# Side-chain changes in a minibinder against a MarR family regulator

The target was a MarR family regulatory protein from Pseudomonadota.

Target sequence: MKSLRQLLRERHEWMEARIFEGAERKGYGGITPAMSRLYGQISREPIGLSELARQMGISRQAIHKMVGEGVQAGFLELVDSEEDRRIKLVRFSLEGLRMADAARQEMESIEQELAERIGGEDLEELRRILAKAWY

Starting minibinder sequence: VNIESLLDWLEGTDSKIDVKIRFEAEKLLLEAQEIREKIAAAGGGSEELRREFEEALSFAISYMVENGYDEDEILAALNA

Co-folded model of the target and the binder:
Amino acid sequence: MKSLRQLLRERHEWMEARIFEGAERKGYGGITPAMSRLYGQISREPIGLSELARQMGISRQAIHKMVGEGVQAGFLELVDSEEDRRIKLVRFSLEGLRMADAARQEMESIEQELAERIGGEDLEELRRILAKAWY
Amino acid sequence: VNIESLLDWLEGTDSKIDVKIRFEAEKLLLEAQEIREKIAAAGGGSEELRREFEEALSFAISYMVENGYDEDEILAALNA
Repeated sequence: MKSLRQLLRERHEWMEARIFEGAERKGYGGITPAMSRLYGQISREPIGLSELARQMGISRQAIHKMVGEGVQAGFLELVDSEEDRRIKLVRFSLEGLRMADAARQEMESIEQELAERIGGEDLEELRRILAKAWY
Repeated sequence: VNIESLLDWLEGTDSKIDVKIRFEAEKLLLEAQEIREKIAAAGGGSEELRREFEEALSFAISYMVENGYDEDEILAALNA
């Protein structure tokens, strides 16, 4: 019997592969898994570089490279914090929002497919269980 | 030469310099720091690596001065 950890990894990887395939079809090919994880941490509100690094559990050097890559790709932009100019904020560019919306649409499609395969009630129970505080 | 002290100075300074310029300056300094870490890992590095480090650091400082940072403050932070 597969461990819970292995089951979760396999389902995550399957969904991630589906999102990449969908992104490629919509013209957003070439986004690496690492960059996809970065983009997934960015909401509609701008976020500080230090906070983003902390949320991802990565170094200052790593977040700088990844954000720089996102800016160069045209998906991210840097914004000054009006409250504290020492803080560098990151948010999606307009094109970044379109890319993020395409990924959201693909995830919605995957979840509709899952509801048909495993049952909508089971999918919602799974979501409820995963959303509990584990730590 | 203390790149971490300069990076800390950059992050702690309330500056009117544009966020894109501040980000680029930090990127250039971190790139220089990576080379210095390679030199340390190689037990002192080759002459090529040492020259590459000096060029990267010089480029970063020039970029900062050209974009409005005060050279004396930069050098003070490097020597802290």

All structures and effects on binding described here were computed predictions, not laboratory measurements.

## The binder's loop and its flanking helices

Binding-wise, the first design, I17L with E26Q, was predicted to be severely impaired, and the starting sequence remained the incumbent. In the binder's second helix, E26 had hydrogen-bonded to target H64 and formed a salt bridge with target K88, whereas loop residue I17 only grazed target R85. The variant could not be placed reliably. Loss of the negative charge was a plausible cause, although neither mutation was tested alone.

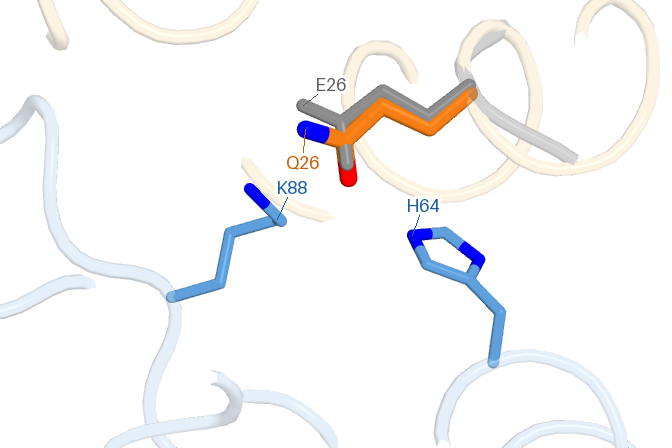
E26Q overlaid on the earlier pose near target H64 and K88, with the old side chain gray, the new one orange and target residues blue. The close-ups each come from a single predicted structure, whose polar contacts are dashed; the description keeps to bonds found in a majority of the models.

S15A with E34Y was likely a setback, according to the prediction. The binder's S15 had made a backbone hydrogen bond to target R85, and its E34 a salt bridge to target K65. Tyrosine cannot supply that charge pairing, but no dependable complex emerged to show which change mattered.

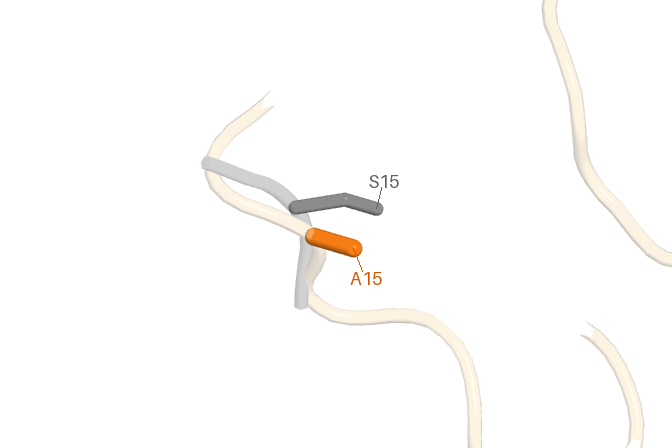
S15A, with no target residue near enough to draw.

For L7F with V19R, computed binding was greatly weakened relative to the incumbent, and the pose was uncertain. Binder L7 had scarcely reached target R60, while V19 had nestled against target L78, V79, D80 and K88. A long, charged arginine may have fitted poorly on this partly nonpolar patch.

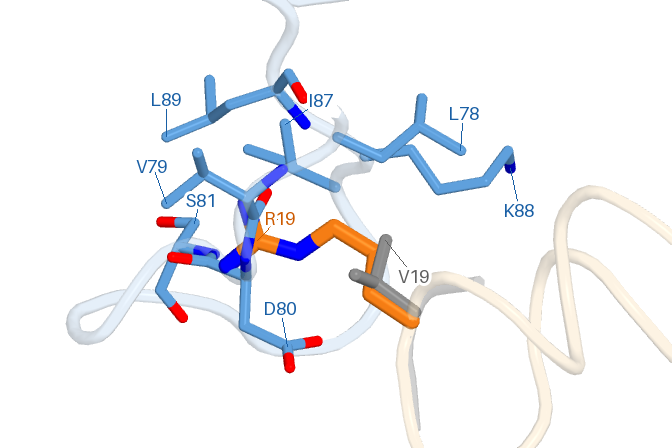
V19R overlaid on the earlier pose among target residues including L78, V79, D80 and K88.

The K16H and E26K variant was predicted to bind far worse and had no credible placement. Binder K16 had formed a backbone hydrogen bond with target R85. E26K put a positive charge where glutamate had paired with target K88, again suggesting a need for the acid, though K16H may have contributed.

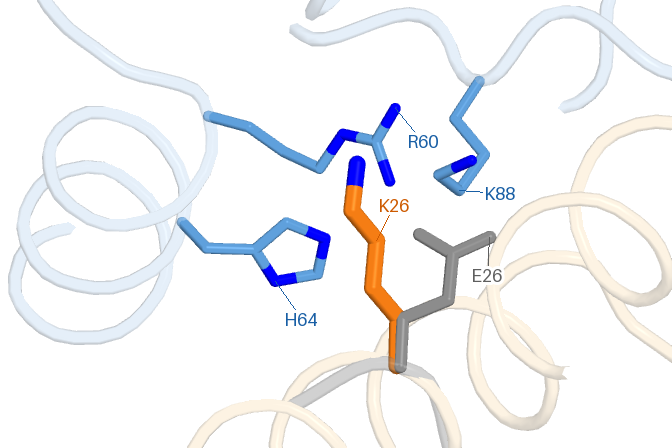
E26K overlaid on the earlier pose beside target R60, H64 and K88.

D18P was a predicted improvement and became the incumbent. The binder's loop aspartate had lain close to the similarly charged target D80. Proline only brushed that residue, and neighbouring binder V19 gained a backbone hydrogen bond to it. Relief of repulsion probably helped, perhaps along with a stiffer entry into the second helix.

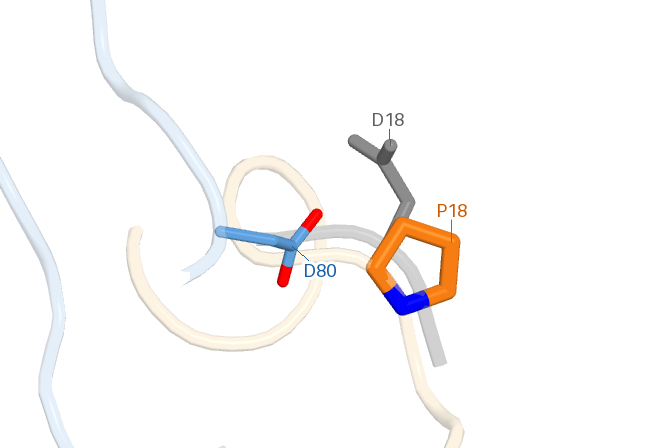
D18P beside target D80.

With E11V and D14P, modelled binding fell far below that of the new incumbent, and no trustworthy pose was found. E11, in the binder's first helix, had leaned on target R60 and formed a salt bridge with it, and loop residue D14 had done likewise with target R85. Both charge pairs were removed together, so their costs could not be separated.

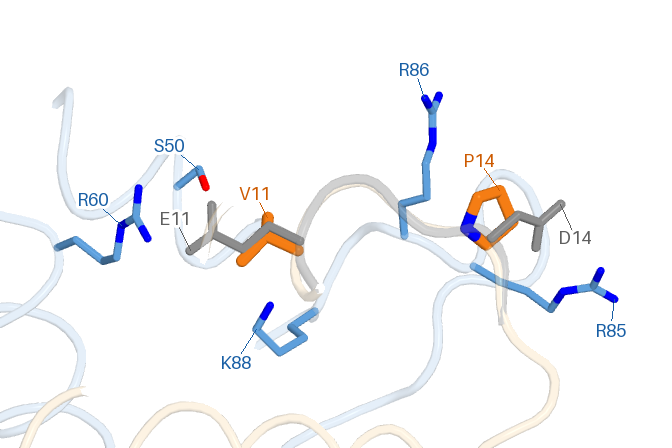
E11V and D14P overlaid on the earlier pose near target residues including R60, R85 and R86.

Binding-wise, the G12A and Q33E variant was predicted to be improved, and both mutations were carried forward. Binder position 12 grazed target R86 before and after, while position 33 had no persistent target contact. The contacts did not explain the gain, though alanine generally stabilizes a helix better than glycine.

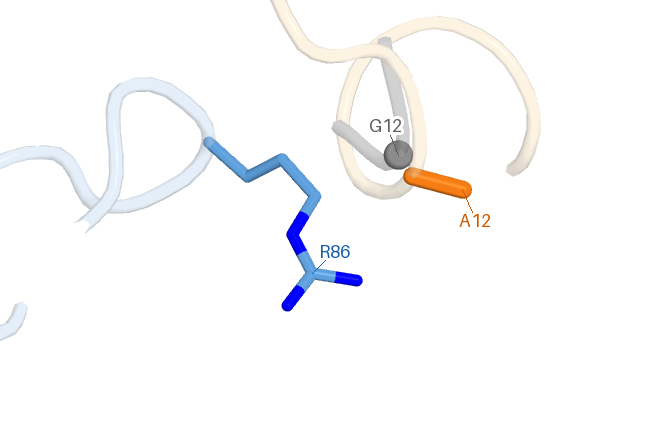
G12A beside target R86.

## The nonpolar face of the second helix

F23L was likely a large setback for modelled binding. The binder's phenylalanine had rested against target L49, H64, V67, G68, L78 and K88, and with leucine the binder could not be positioned confidently. This lone mutation suggested that hydrophobicity was insufficient here, and that the broad aromatic ring was needed to fill the site.

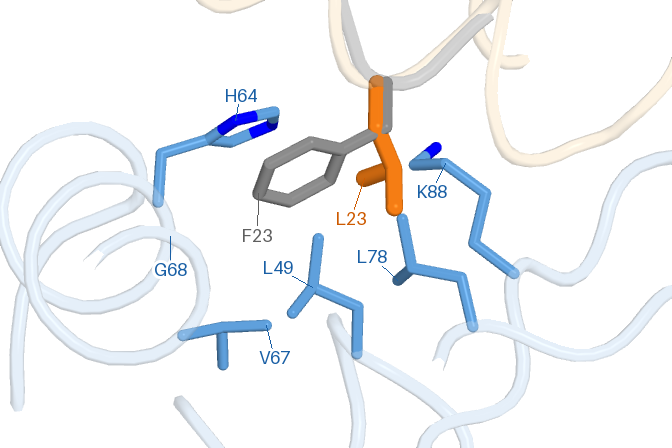
F23L overlaid on the earlier pose among target L49, H64, V67, G68, L78 and K88.

For V19W, the prediction was much weaker binding than the incumbent's. Tryptophan kept valine's contacts, reached target L49 and hydrogen-bonded to the backbone of target L89. Elsewhere, however, binder E11 and D14 lost their packing against target R60 and R85, respectively, and binder R22 lost its salt bridge to target D80. The bulky ring apparently gained local contacts at the expense of the wider fit.

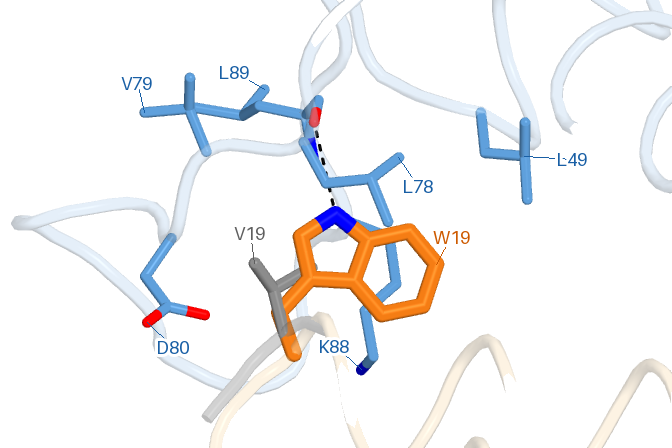
V19W among target L49, L78, V79, D80, K88 and L89.

The I17V and L30F variant was predicted to bind better and became the incumbent. Binder position 17 still skimmed target D80, and F30 lay against target R60, Q61 and H64, as leucine had. Binder R22 was no longer near the like charge of target K88, although binder D14 and F23 lost packing against target R85 and K88, respectively. The ring may have covered the target's helix more fully, but its effect was not isolated.

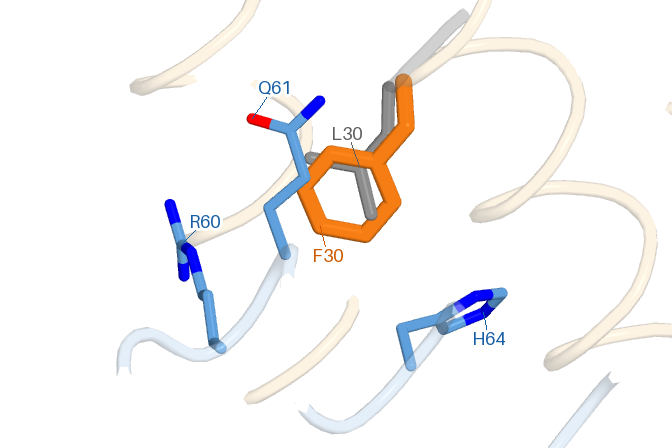
L30F against target R60, Q61 and H64.

## The interface rim and the outer surface

T13V with Y63F was likely a wash in predicted binding and was not retained. Binder loop position 13 stayed at the fringe of target R86, and position 63, in the third helix, had no lasting target contact. Binder R22 again approached target K88, without evident net cost.

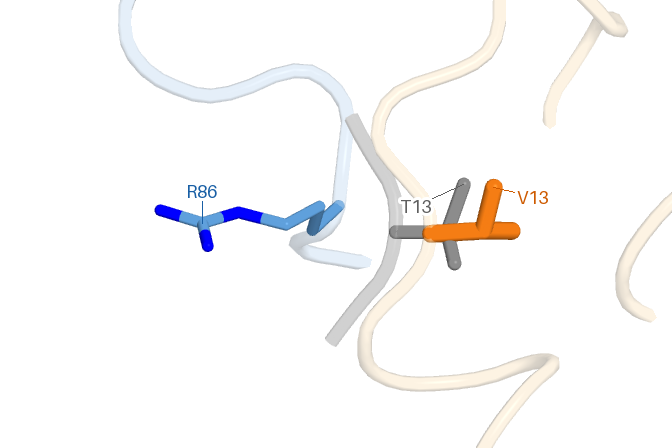
T13V beside target R86.

For T13V alone, computed binding was essentially unchanged relative to the incumbent, which stayed in place. Binder D14 gained packing against target R86, and binder R22 a hydrogen bond to that residue's backbone. Neither these additions nor the loss of threonine's hydroxyl seemed to matter much.

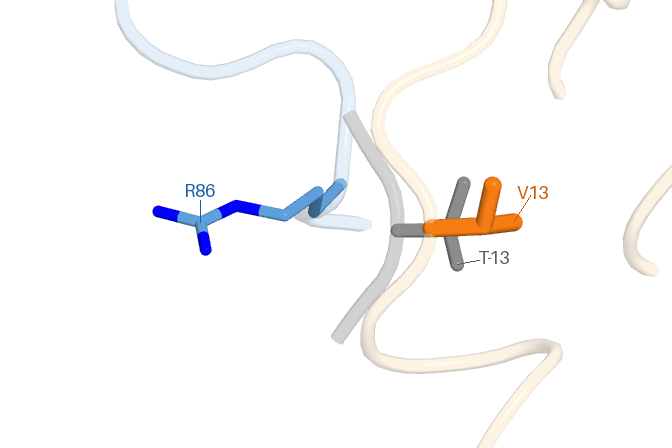
T13V as a single mutation, beside target R86.

Binding-wise, the R50N and N79Y variant was predicted to be about the same and was set aside. These positions, in the binder's third and fourth helices, had no stable target contact before or after. Elsewhere, binder D14 settled against target R86 and binder R22 neared target K88.

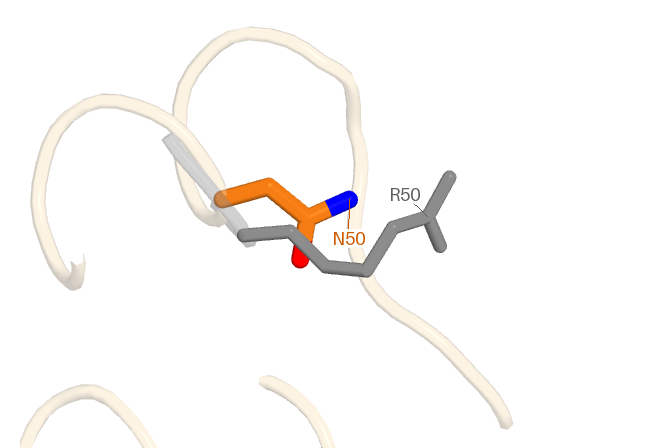
R50N, with no target residue within drawing range.

D8M with F30I was a major predicted setback. In the binder's first helix, methionine replaced a salt bridge to target R60 with a glancing contact. Binder I30 still met target Q61 and H64 but no longer R60. Renewed contacts from binder F23 to target K88 and binder E34 to target K65 did not compensate. Both mutations loosened the hold on the same arginine, so either could have been responsible.

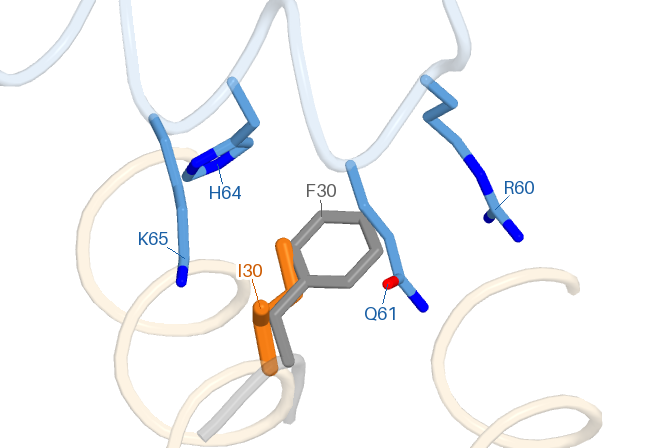
F30I near target R60, Q61, H64 and K65.

For T13V with E52R, modelled binding roughly matched that of the incumbent, which was kept. The contacts of binder D14 and R22 with target R86 reappeared as with T13V alone. The charge reversal in the binder's third helix had no regular partner on the target, consistent with its apparent neutrality.

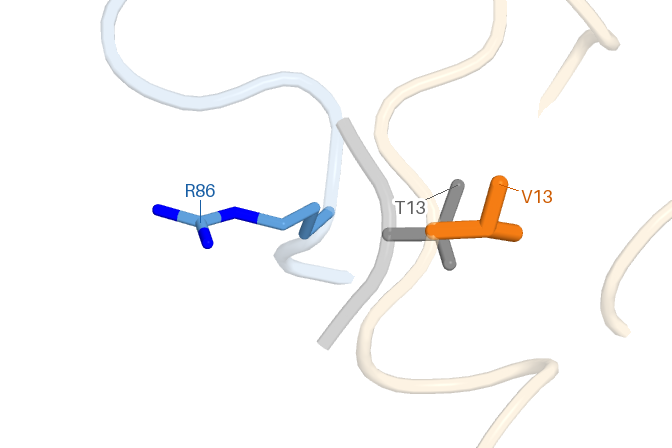
T13V, from the design also carrying E52R, beside target R86.

The D14Y and P18N variant was predicted to be impaired. Binder Y14 lay against target R85, whereas aspartate had only skirted target R85 and R86 in the incumbent. Binder N18, like proline, hardly met target D80. These contacts left the decline unexplained, though losing a negative charge near the arginines or proline's rigidity could have contributed.

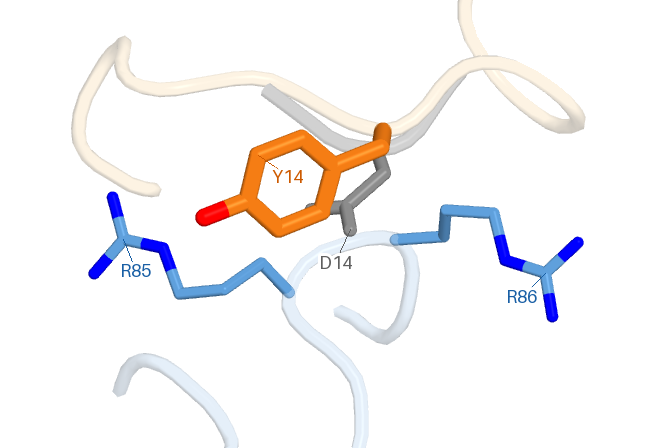
D14Y near target R85 and R86.

S15T was likely a wash by prediction and was not adopted. Binder S15 by now made only marginal contact with target R85, as did threonine, while binder D14 gained packing against target R86. The loop seemed to accommodate the extra methyl group without benefiting from it.

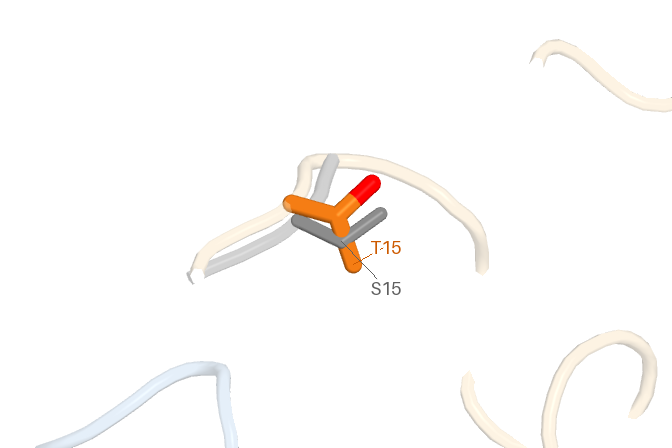
S15T, with no target residue close enough to show.

For E11I with E37D, computed binding was sharply weakened relative to the incumbent. Binder I11 still rested on target R60 but could not form a salt bridge, and binder E4 also lost its bridge to that arginine. Shortening binder E37 removed only a faint contact with target Q61. Together with the earlier E11V design, this pointed to the charge at position 11, although both designs carried another mutation.

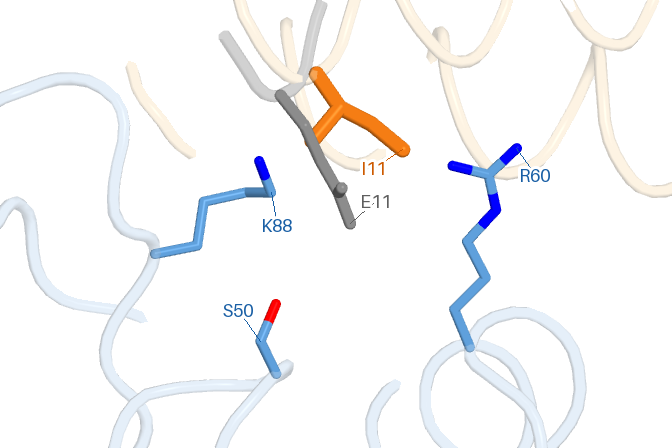
E11I near target S50, R60 and K88.

Binding-wise, the K38A and E66K variant was predicted to be about unchanged, and the incumbent stood. Neither position, in the binder's second and third helices respectively, engaged the target consistently with either side chain, which probably explained the tolerance of altered charge.

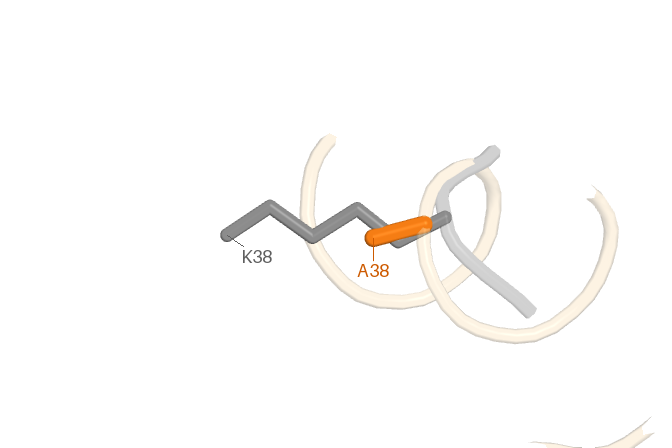
K38A, with no target residue near enough to appear.

## What the target favored

The best design carried G12A, I17V, D18P, L30F and Q33E. It was predicted to bind far better than the starting sequence, with a confidently modelled interface.

Final sequence: VNIESLLDWLEATDSKVPVKIRFEAEKLLFEAEEIREKIAAAGGGSEELRREFEEALSFAISYMVENGYDEDEILAALNA

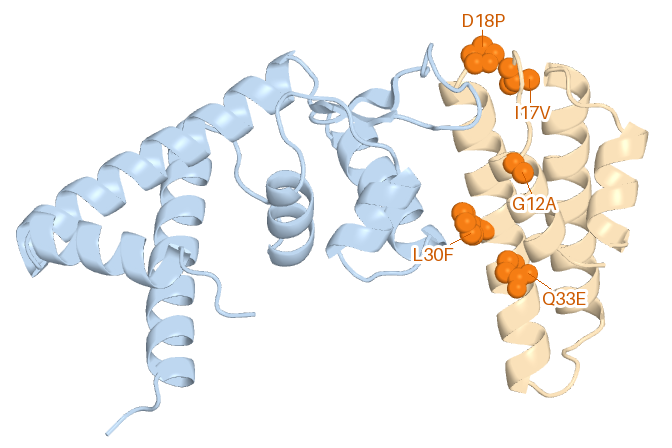
The whole final complex, with the target pale blue, the binder pale orange and side chains that differ from the start as orange spheres.

The predictions favored a second helix with closely fitted nonpolar side chains. These were a compact V19 against target L78, V79, D80 and K88, an aromatic F23 against target L49, H64, V67, G68 and L78, and probably an aromatic F30 across target R60, Q61 and H64. Polar contacts accompanied them: binder R22 paired with target D80 and the backbone of R85, binder E26 with target H64 and K88, and binder E34 with target Q61.

On the binder's first helix, the predictions favored acids, with E4, D8 and E11 all forming salt bridges to target R60. At binder position 18, beside target D80, they preferred proline to an acid.

The clearest changes to avoid were enlarging binder V19 to tryptophan and reducing F23 to leucine. Paired mutations also argued against arginine at binder position 19 and against removing the negative charge at positions 8, 11 or 26. Most changes away from the interface made little predicted difference, and added contacts were no guarantee of better computed binding.